Q: The target is a cyclic nucleotide-binding protein from Thermodesulfobacteriota: MERFLTRIGLSDENASHELVSLFTEKKVVGGDILFNYNDPAEELFFLIEGHLAVHKYTGFLEKTQVIALIDPGAIVGECAILQQHKRSTRVTAIQDSKLLCLTKNNFVKFQEAFPEVANAILQYLLSIVSLRLEKTSERLARIL

The starting binder is a nanobody: EVQLVESGGGLVQAGGSLRLSCVASGITPNNQSSAWYRQPPGNERDWVATIFIQLPFYADSVKGRFTVSRDNAKNTLYLQMNSLEPEDTATYYCWDQIAEIWGQGTLVTVSS

Co-folded model of the target and the binder:
Amino acid sequence: MERFLTRIGLSDENASHELVSLFTEKKVVGGDILFNYNDPAEELFFLIEGHLAVHKYTGFLEKTQVIALIDPGAIVGECAILQQHKRSTRVTAIQDSKLLCLTKNNFVKFQEAFPEVANAILQYLLSIVSLRLEKTSERLARIL
Amino acid sequence: EVQLVESGGGLVQAGGSLRLSCVASGITPNNQSSAWYRQPPGNERDWVATIFIQLPFYADSVKGRFTVSRDNAKNTLYLQMNSLEPEDTATYYCWDQIAEIWGQGTLVTVSS
């Protein structure tokens, strides 16, 4: 940590505190919607407690299906910082849930002032997306 | 395969301190998101703290008393617990986001 902070021009604990302040906590009551189809995609979330369900519009007369269940430690809504403008899924809380939230605007602040931190966040997101792609490819291989 | 082993639990009086360690064995590919959870007796597992790219985040019940940190060179996650209260009694588990695995847990008992 110390060498990483030095490389990006930050000094010790004060820099760490400022970076943490760009994340906010969010609570969602069980049964409520975290975000819906066509909402502006402005935030990504880290699920800390609780469980979420991801719903996808099927293209069939307003019907949706649950396509994924999200456990603590997982990320949702990462497309908000990948130049997506609108949500393509609905995400609901199965039970009372607690999340950490990073807005697209606050991520831009990381990119401008702390580019190596922003790069570390992007590398982490790439790892998560790659893992999800790998798991999906394995499921697909089993049915072909 | 990655394994997580917690240590440092034990019996401590209220107001005391403990430091928990979680050592990862094996190679974890991008070990930048790790967390501590705890399970009080007879209850569900609750979030305690997360460290994400060396940034620490805490449950409200432990803010100001607990400190999470990670030494990537030693592949070890730490939880420094100060000003312990009987309500902190639980089995403490470490969690790794990328490997999606739990450790076996270490018991912390805080006596009044």
């Amino acid at each position: 940590m110390e060498r990483f902070l030095t490389r990006i021009g930050l000094s010790d604990e004060n820099a760490s505190h400022e970076l943490v302040s760009l994340f906010t906590e969010k609570k969602v009551v069980g049964g409520d919607i975290l975000f819906n189809y066509n909402d502006p995609a402005e935030e990504l979330f880290f699920l800390i407690e609780g469980h979420l369900a991801v719903h996808k519009y099927t293209g069939f007369l307003e019907k949706t299906q649950v396509i994924a269940l999200i456990d603590p430690g997982a990320i949702v809504g990462e497309c908000a910082i990948l130049q997506q403008h609108k949500r393509s899924t609905r995400v609901t809380a199965i039970q009372d849930s607690k999340l950490l939230c990073l807005t697209k605007n606050n991520f831009v602040k990381f990119q401008e002032a702390f580019p190596e931190v922003a790069n570390a966040i992007l590398q982490y997101l790439l790892s998560i997306v790659s893992l999800r792609l790998e798991k999906t490819s394995e499921r697909l291989a089993r049915i072909l | 395969e990655v394994q997580l082993v917690e240590s440092g639990g034990g019996l401590v009086q209220a107001g005391g301190s403990l430091r928990l360690s979680c050592v990862a064995s094996g190679i974890t590919p991008n070990n930048q998101s790790s967390a501590w959870y705890r399970q009080p007796p007879g209850n569900e597992r609750d979030w305690v703290a997360t460290i994400f790219i060396q940034l620490p985040f805490y449950a409200d019940s432990v803010k100001g008393r607990f400190t999470v940190s990670r030494d990537n060179a030693k592949n070890t996650l730490y939880l420094q617990m100060n000003s312990l209260e009987p309500e902190d009694t639980a089995t403490y588990y470490c969690w790794d986001q990328i490997a999606e695995i739990w450790g076996q847990g270490t018991l912390v008992t805080v006596s009044s």

Where do they meet?

A: The binder's CDR2 lies against a hydrophobic patch including target V20, F23, F46, L100 and I121. CDR1 and CDR3 reach helical Y124, while framework residues meet I48 and E49. All structures and outcomes here are computed, not measured. Numbering is sequential along each chain, not an antibody scheme.

Q: Do S33I and I53P weaken binding?

A: Yes, the prediction is far weaker, with no reliable pose. Binder S33 touches target Y124, and I53 rests on A120, I121 and Y124. Proline may distort CDR2, or isoleucine may crowd position 33.

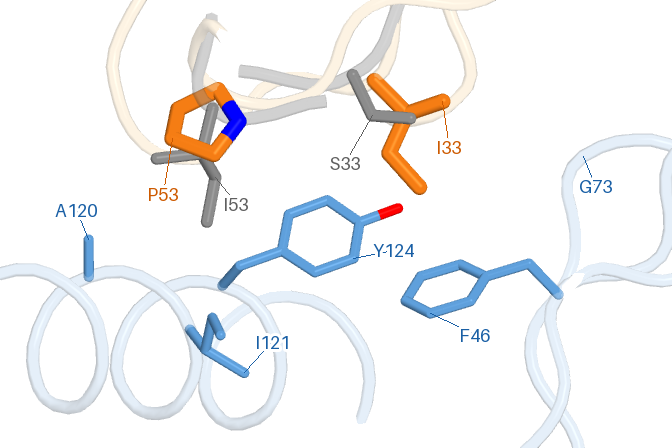
S33I and I53P on the earlier pose near target I121 and Y124, with old side chains gray, new ones orange and target residues blue. Only one of the repeated predictions is pictured each time, with dashes for its possible hydrogen bonds; only those that persist from model to model count as bonds in the text.

Q: Following F57L and Y58I, how does the binder compare with the running best, still the starting design?

A: It is predicted to bind worse, and its placement is uncertain. Binder F57 covers target V20, F23 and L100, whereas Y58 only grazes E25, so losing the ring at 57 seems the likelier cause.

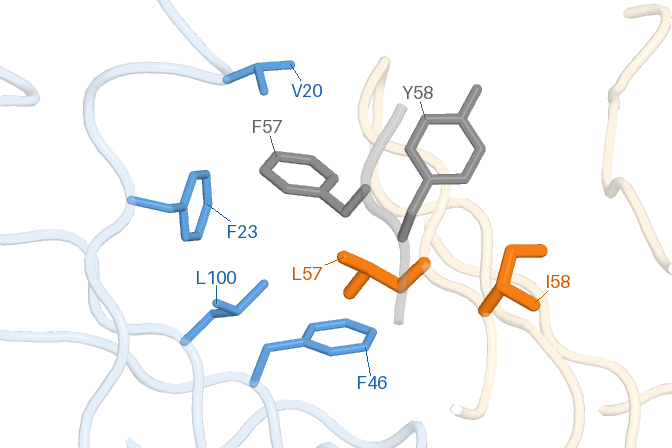
F57L and Y58I with target V20, F23 and L100.

Q: Would you expect F52V and I53V to help engagement?

A: No, they should hinder it greatly, and no convincing pose emerges. Binder F52 meets target F23, F46 and Y124, beside I53. Two smaller side chains probably leave this hydrophobic patch underfilled.

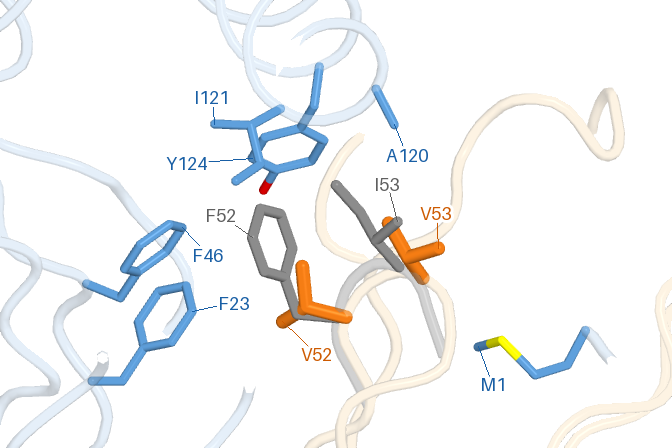
F52V and I53V on the earlier pose, with target F23, F46 and Y124.

Q: Might I53V with I98F make a weaker binder?

A: Yes, a far weaker one in the model, without a settled pose. Valine shortens binder I53, while a ring replaces I98, which lies against target I128. Lost packing or crowding could be responsible.

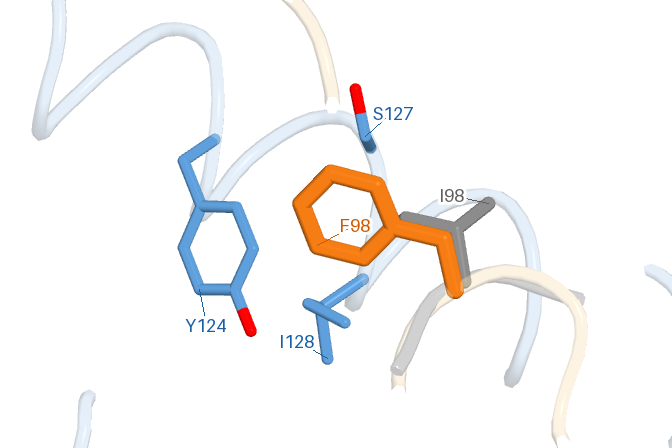
I98F on the earlier pose, with target Y124, S127 and I128.

Q: Do Q32I and Q97V weaken binding?

A: No, they greatly strengthen predicted binding, and this mutant becomes the running best. In CDR1, Q32 has no steady contact, but I32 packs against target I121 and Y124. In CDR3, V97 gives up glutamine's hydrogen bonds to the backbone of target G73 and A74, and nestles against P72, G73 and A74.

The pose shifts too. Binder T50 and F57 gain target I48, F52 trades Y124 for L100, and Y37 loses P72 and its hydrogen bond to the I48 backbone. Added nonpolar packing plausibly outweighs the lost bonds, though neither substitution can take sole credit.

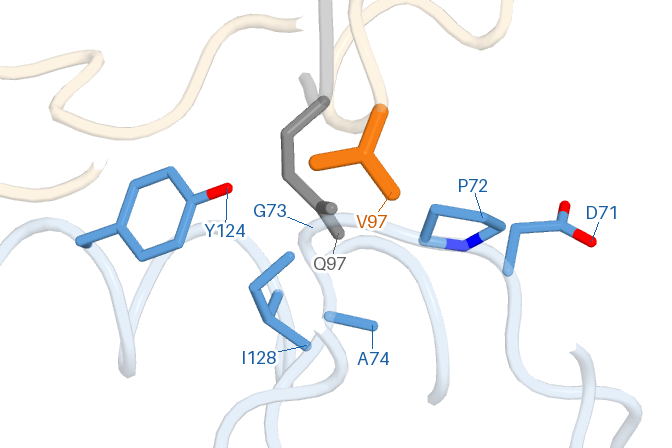
Q97V with target P72, G73 and A74.

Q: Following N31R and L55Y, how does the binder compare with the running best?

A: It is predicted to bind much worse, with no dependable pose. Binder N31 merely brushes target Y124, and L55 sits against V20. Tyrosine may be too broad there, though the new charge could also matter.

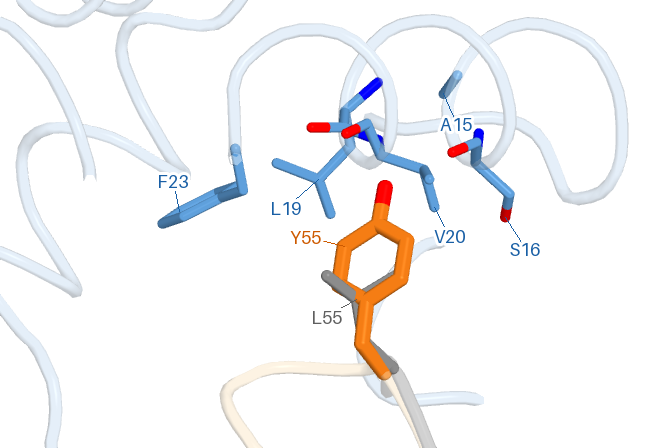
L55Y on the earlier pose, with target L19, V20 and F23.

Q: Would you expect L55Y with I98Y to help?

A: No, engagement should suffer greatly, and the pose is unresolved. Binder L55 meets target V20, and I98 now lies along Y124, S127 and I128. Both positions may lack room for a ring.

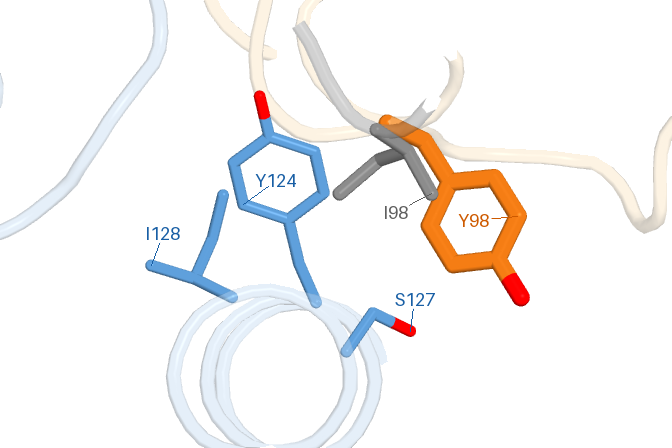
I98Y on the earlier pose, with target Y124, S127 and I128.

Q: Might F52Y and I98A make a weaker binder?

A: Yes, much weaker by prediction, with no clear placement. Binder F52 sits among target F23, F46 and L100, where a hydroxyl could be buried without a partner. Alanine at 98 probably also sacrifices packing against the target helix.

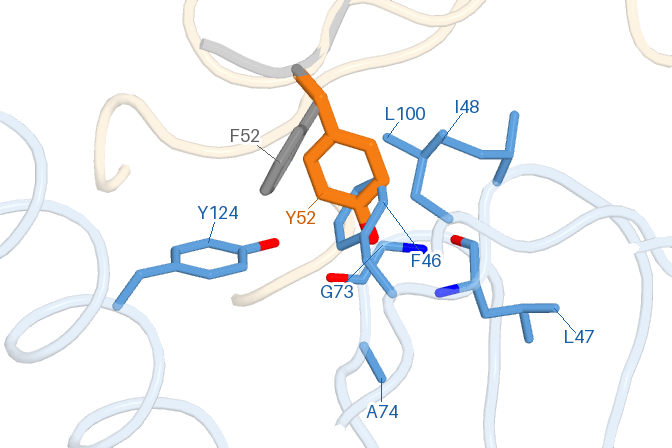
F52Y on the earlier pose, with target F46, I48 and L100.

Q: Do N30H and S33A weaken binding?

A: Yes, sharply in the model, which finds no trustworthy pose. Binder N30 hydrogen-bonds to target Q123, and S33 touches Y124. Both contacts may be disturbed, but they hardly explain so large a drop.

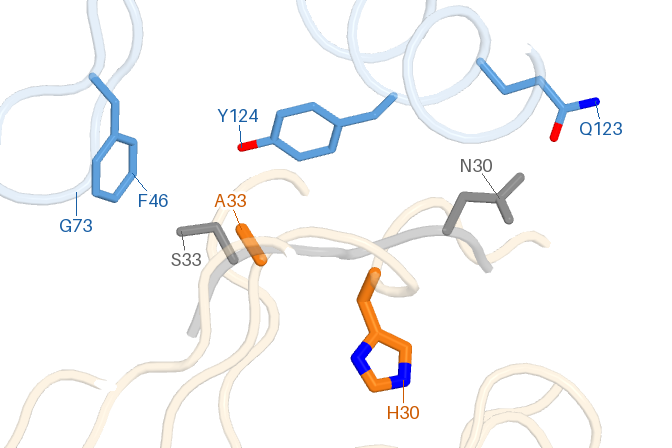
N30H and S33A with target Q123 and Y124.

Q: Following N30K and Y58E, how does the binder compare?

A: It is predicted to bind worse than the running best. Binder K30 loses the hydrogen bond and only skims target Q123 and Y124. E58, like the tyrosine, just grazes target K98, forming no salt bridge. Binder T50 gains target F46 and L55 gains M1, apparently without compensating.

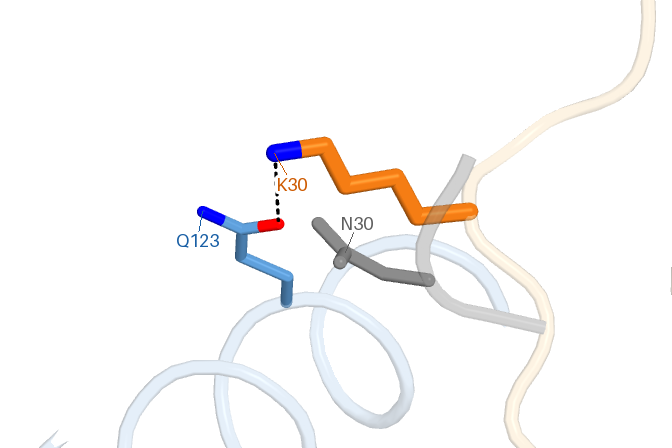
N30K with target Q123.

Q: Would you expect N30T and I32P to help?

A: No, they should hinder engagement. Binder T30 loses target Q123, P32 keeps Y124 but loses I121, and T50 leaves I48. Proline likely reaches less of the helix than isoleucine does.

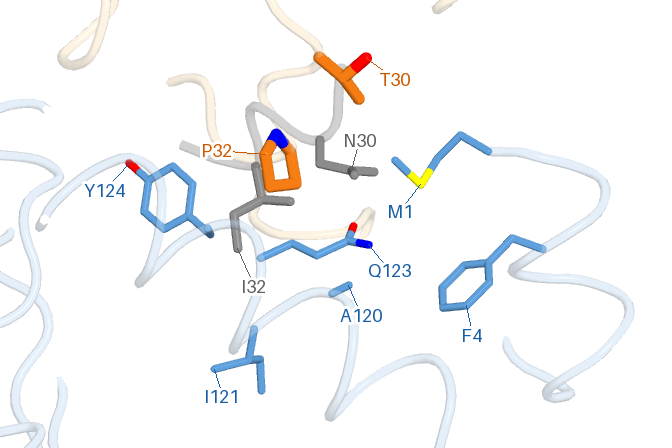
N30T and I32P with target I121, Q123 and Y124.

Q: Might N30D and I53R make a weaker binder?

A: Yes, the modelled loss is large, and no firm pose remains. Binder I53 lies against target V117 and I121, an unfriendly setting for arginine's charge. Aspartate at 30 may also alter the bond to target Q123.

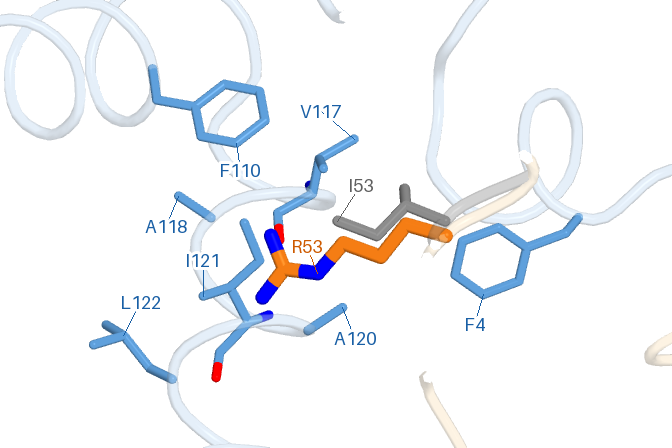
I53R on the earlier pose, with target V117, A120 and I121.

Q: Do L55E and F57L weaken binding?

A: Yes, predicted binding falls steeply, leaving the pose undetermined. Glutamate puts a charge where binder L55 meets nonpolar target V20, and leucine removes the ring that covers target I48 and L100. Either could be costly.

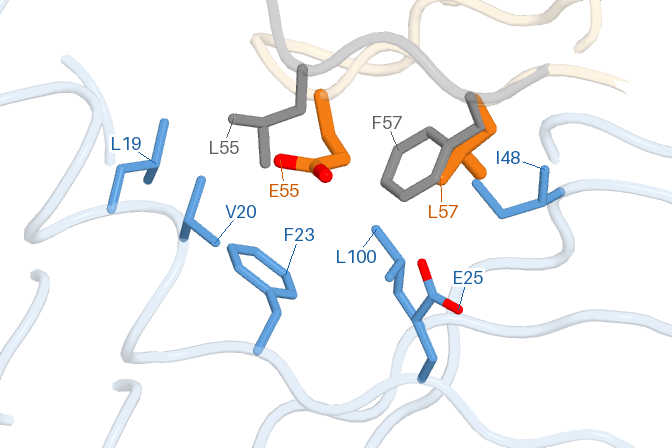
L55E and F57L on the earlier pose, with target V20, I48 and L100.

Q: Following L55M and I98L, how does the binder compare?

A: It is predicted to bind better and becomes the running best. Binder M55 keeps target V20 and adds F23, perhaps because a slim, flexible side chain reaches farther without crowding. L98 touches target Y124, S127 and I128, as isoleucine does, so the contacts reveal no separate benefit there.

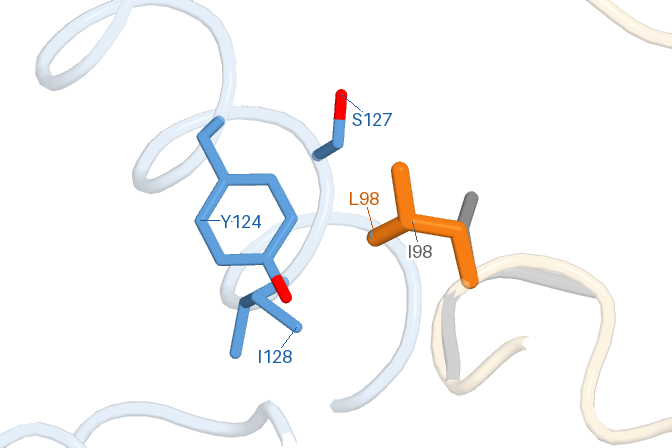
I98L with target Y124, S127 and I128.

Q: Would you expect N30G and I53V to help?

A: No, they should hinder engagement. Binder N30 now rests on target Y124, which glycine scarcely reaches, and V53 keeps I121 but loses V117. Binder F52 loses target I48 and V97 loses I128, while S33 gains Y124 and W47 gains I48. The smaller side chains seem to loosen the fit.

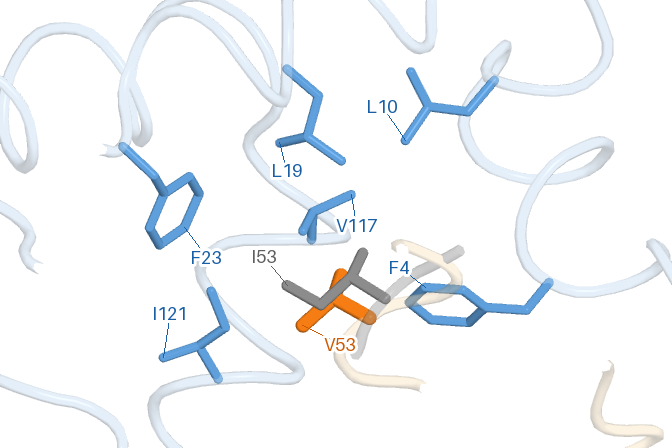
I53V with target V117 and I121.

Q: Might N31D and Q54V make a weaker binder?

A: Not weaker, just about equivalent in the prediction, so the running best stays. Binder D31 reaches target F4 where asparagine has no steady contact, and V54 touches L5 in place of L10. Binder M55 adds target L100 and N72 adds F4, with no apparent net gain.

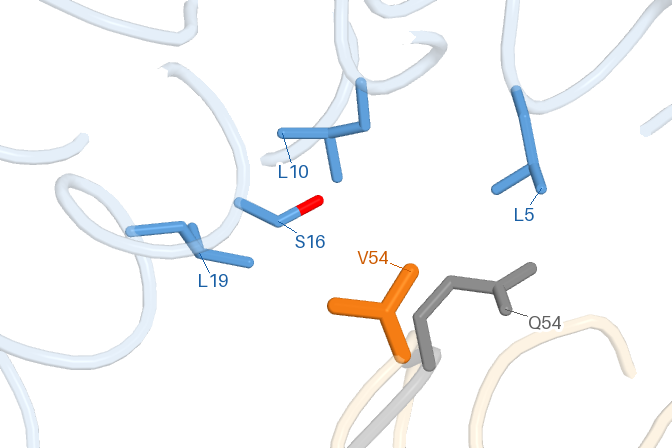
Q54V with target L5 and L10.

Q: Which design is best overall?

A: The one carrying Q32I, L55M, Q97V and I98L, predicted to bind far better than the start, with a confidently modelled interface: EVQLVESGGGLVQAGGSLRLSCVASGITPNNISSAWYRQPPGNERDWVATIFIQMPFYADSVKGRFTVSRDNAKNTLYLQMNSLEPEDTATYYCWDVLAEIWGQGTLVTVSS

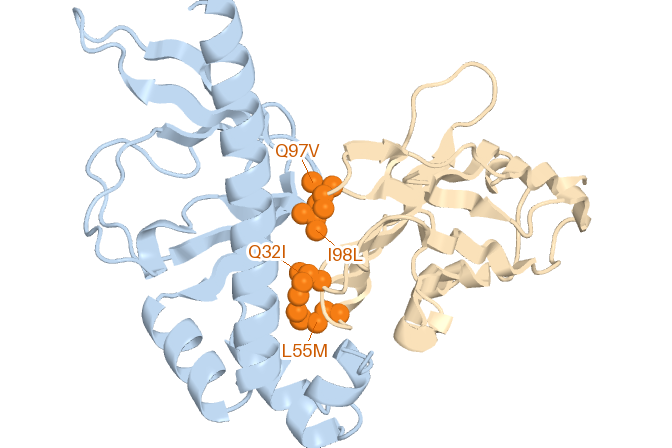
The final complex, with the target pale blue, the binder pale orange and side chains that differ from the start as orange spheres.

Q: What does this target want from a binder?

A: The predictions favor closely fitted hydrophobic side chains, though paired substitutions leave each position's role an inference. In the binder's CDR2, that means phenylalanines at 52 and 57 over target I48 and L100, isoleucine at 53 against V117 and I121, and methionine at 55 against V20 and F23.

Along the target helix, they favor binder I32 against I121 and Y124, and L98 against Y124, S127 and I128, with a compact V97 beside target P72 and G73. Polar contacts accompany this core: binder Y37 hydrogen-bonds to target E49, and binder E100 pairs with target K135.

Binder positions 31 and 54 tolerate at least aspartate and valine together, whereas every mutant replacing N30 or S33 fares worse. The predictions argue against charges at 53 or 55, aromatic rings at 55 or 98, a hydroxyl at 52, proline at 32 or 53, and smaller side chains at 52, 53, 57 or 98.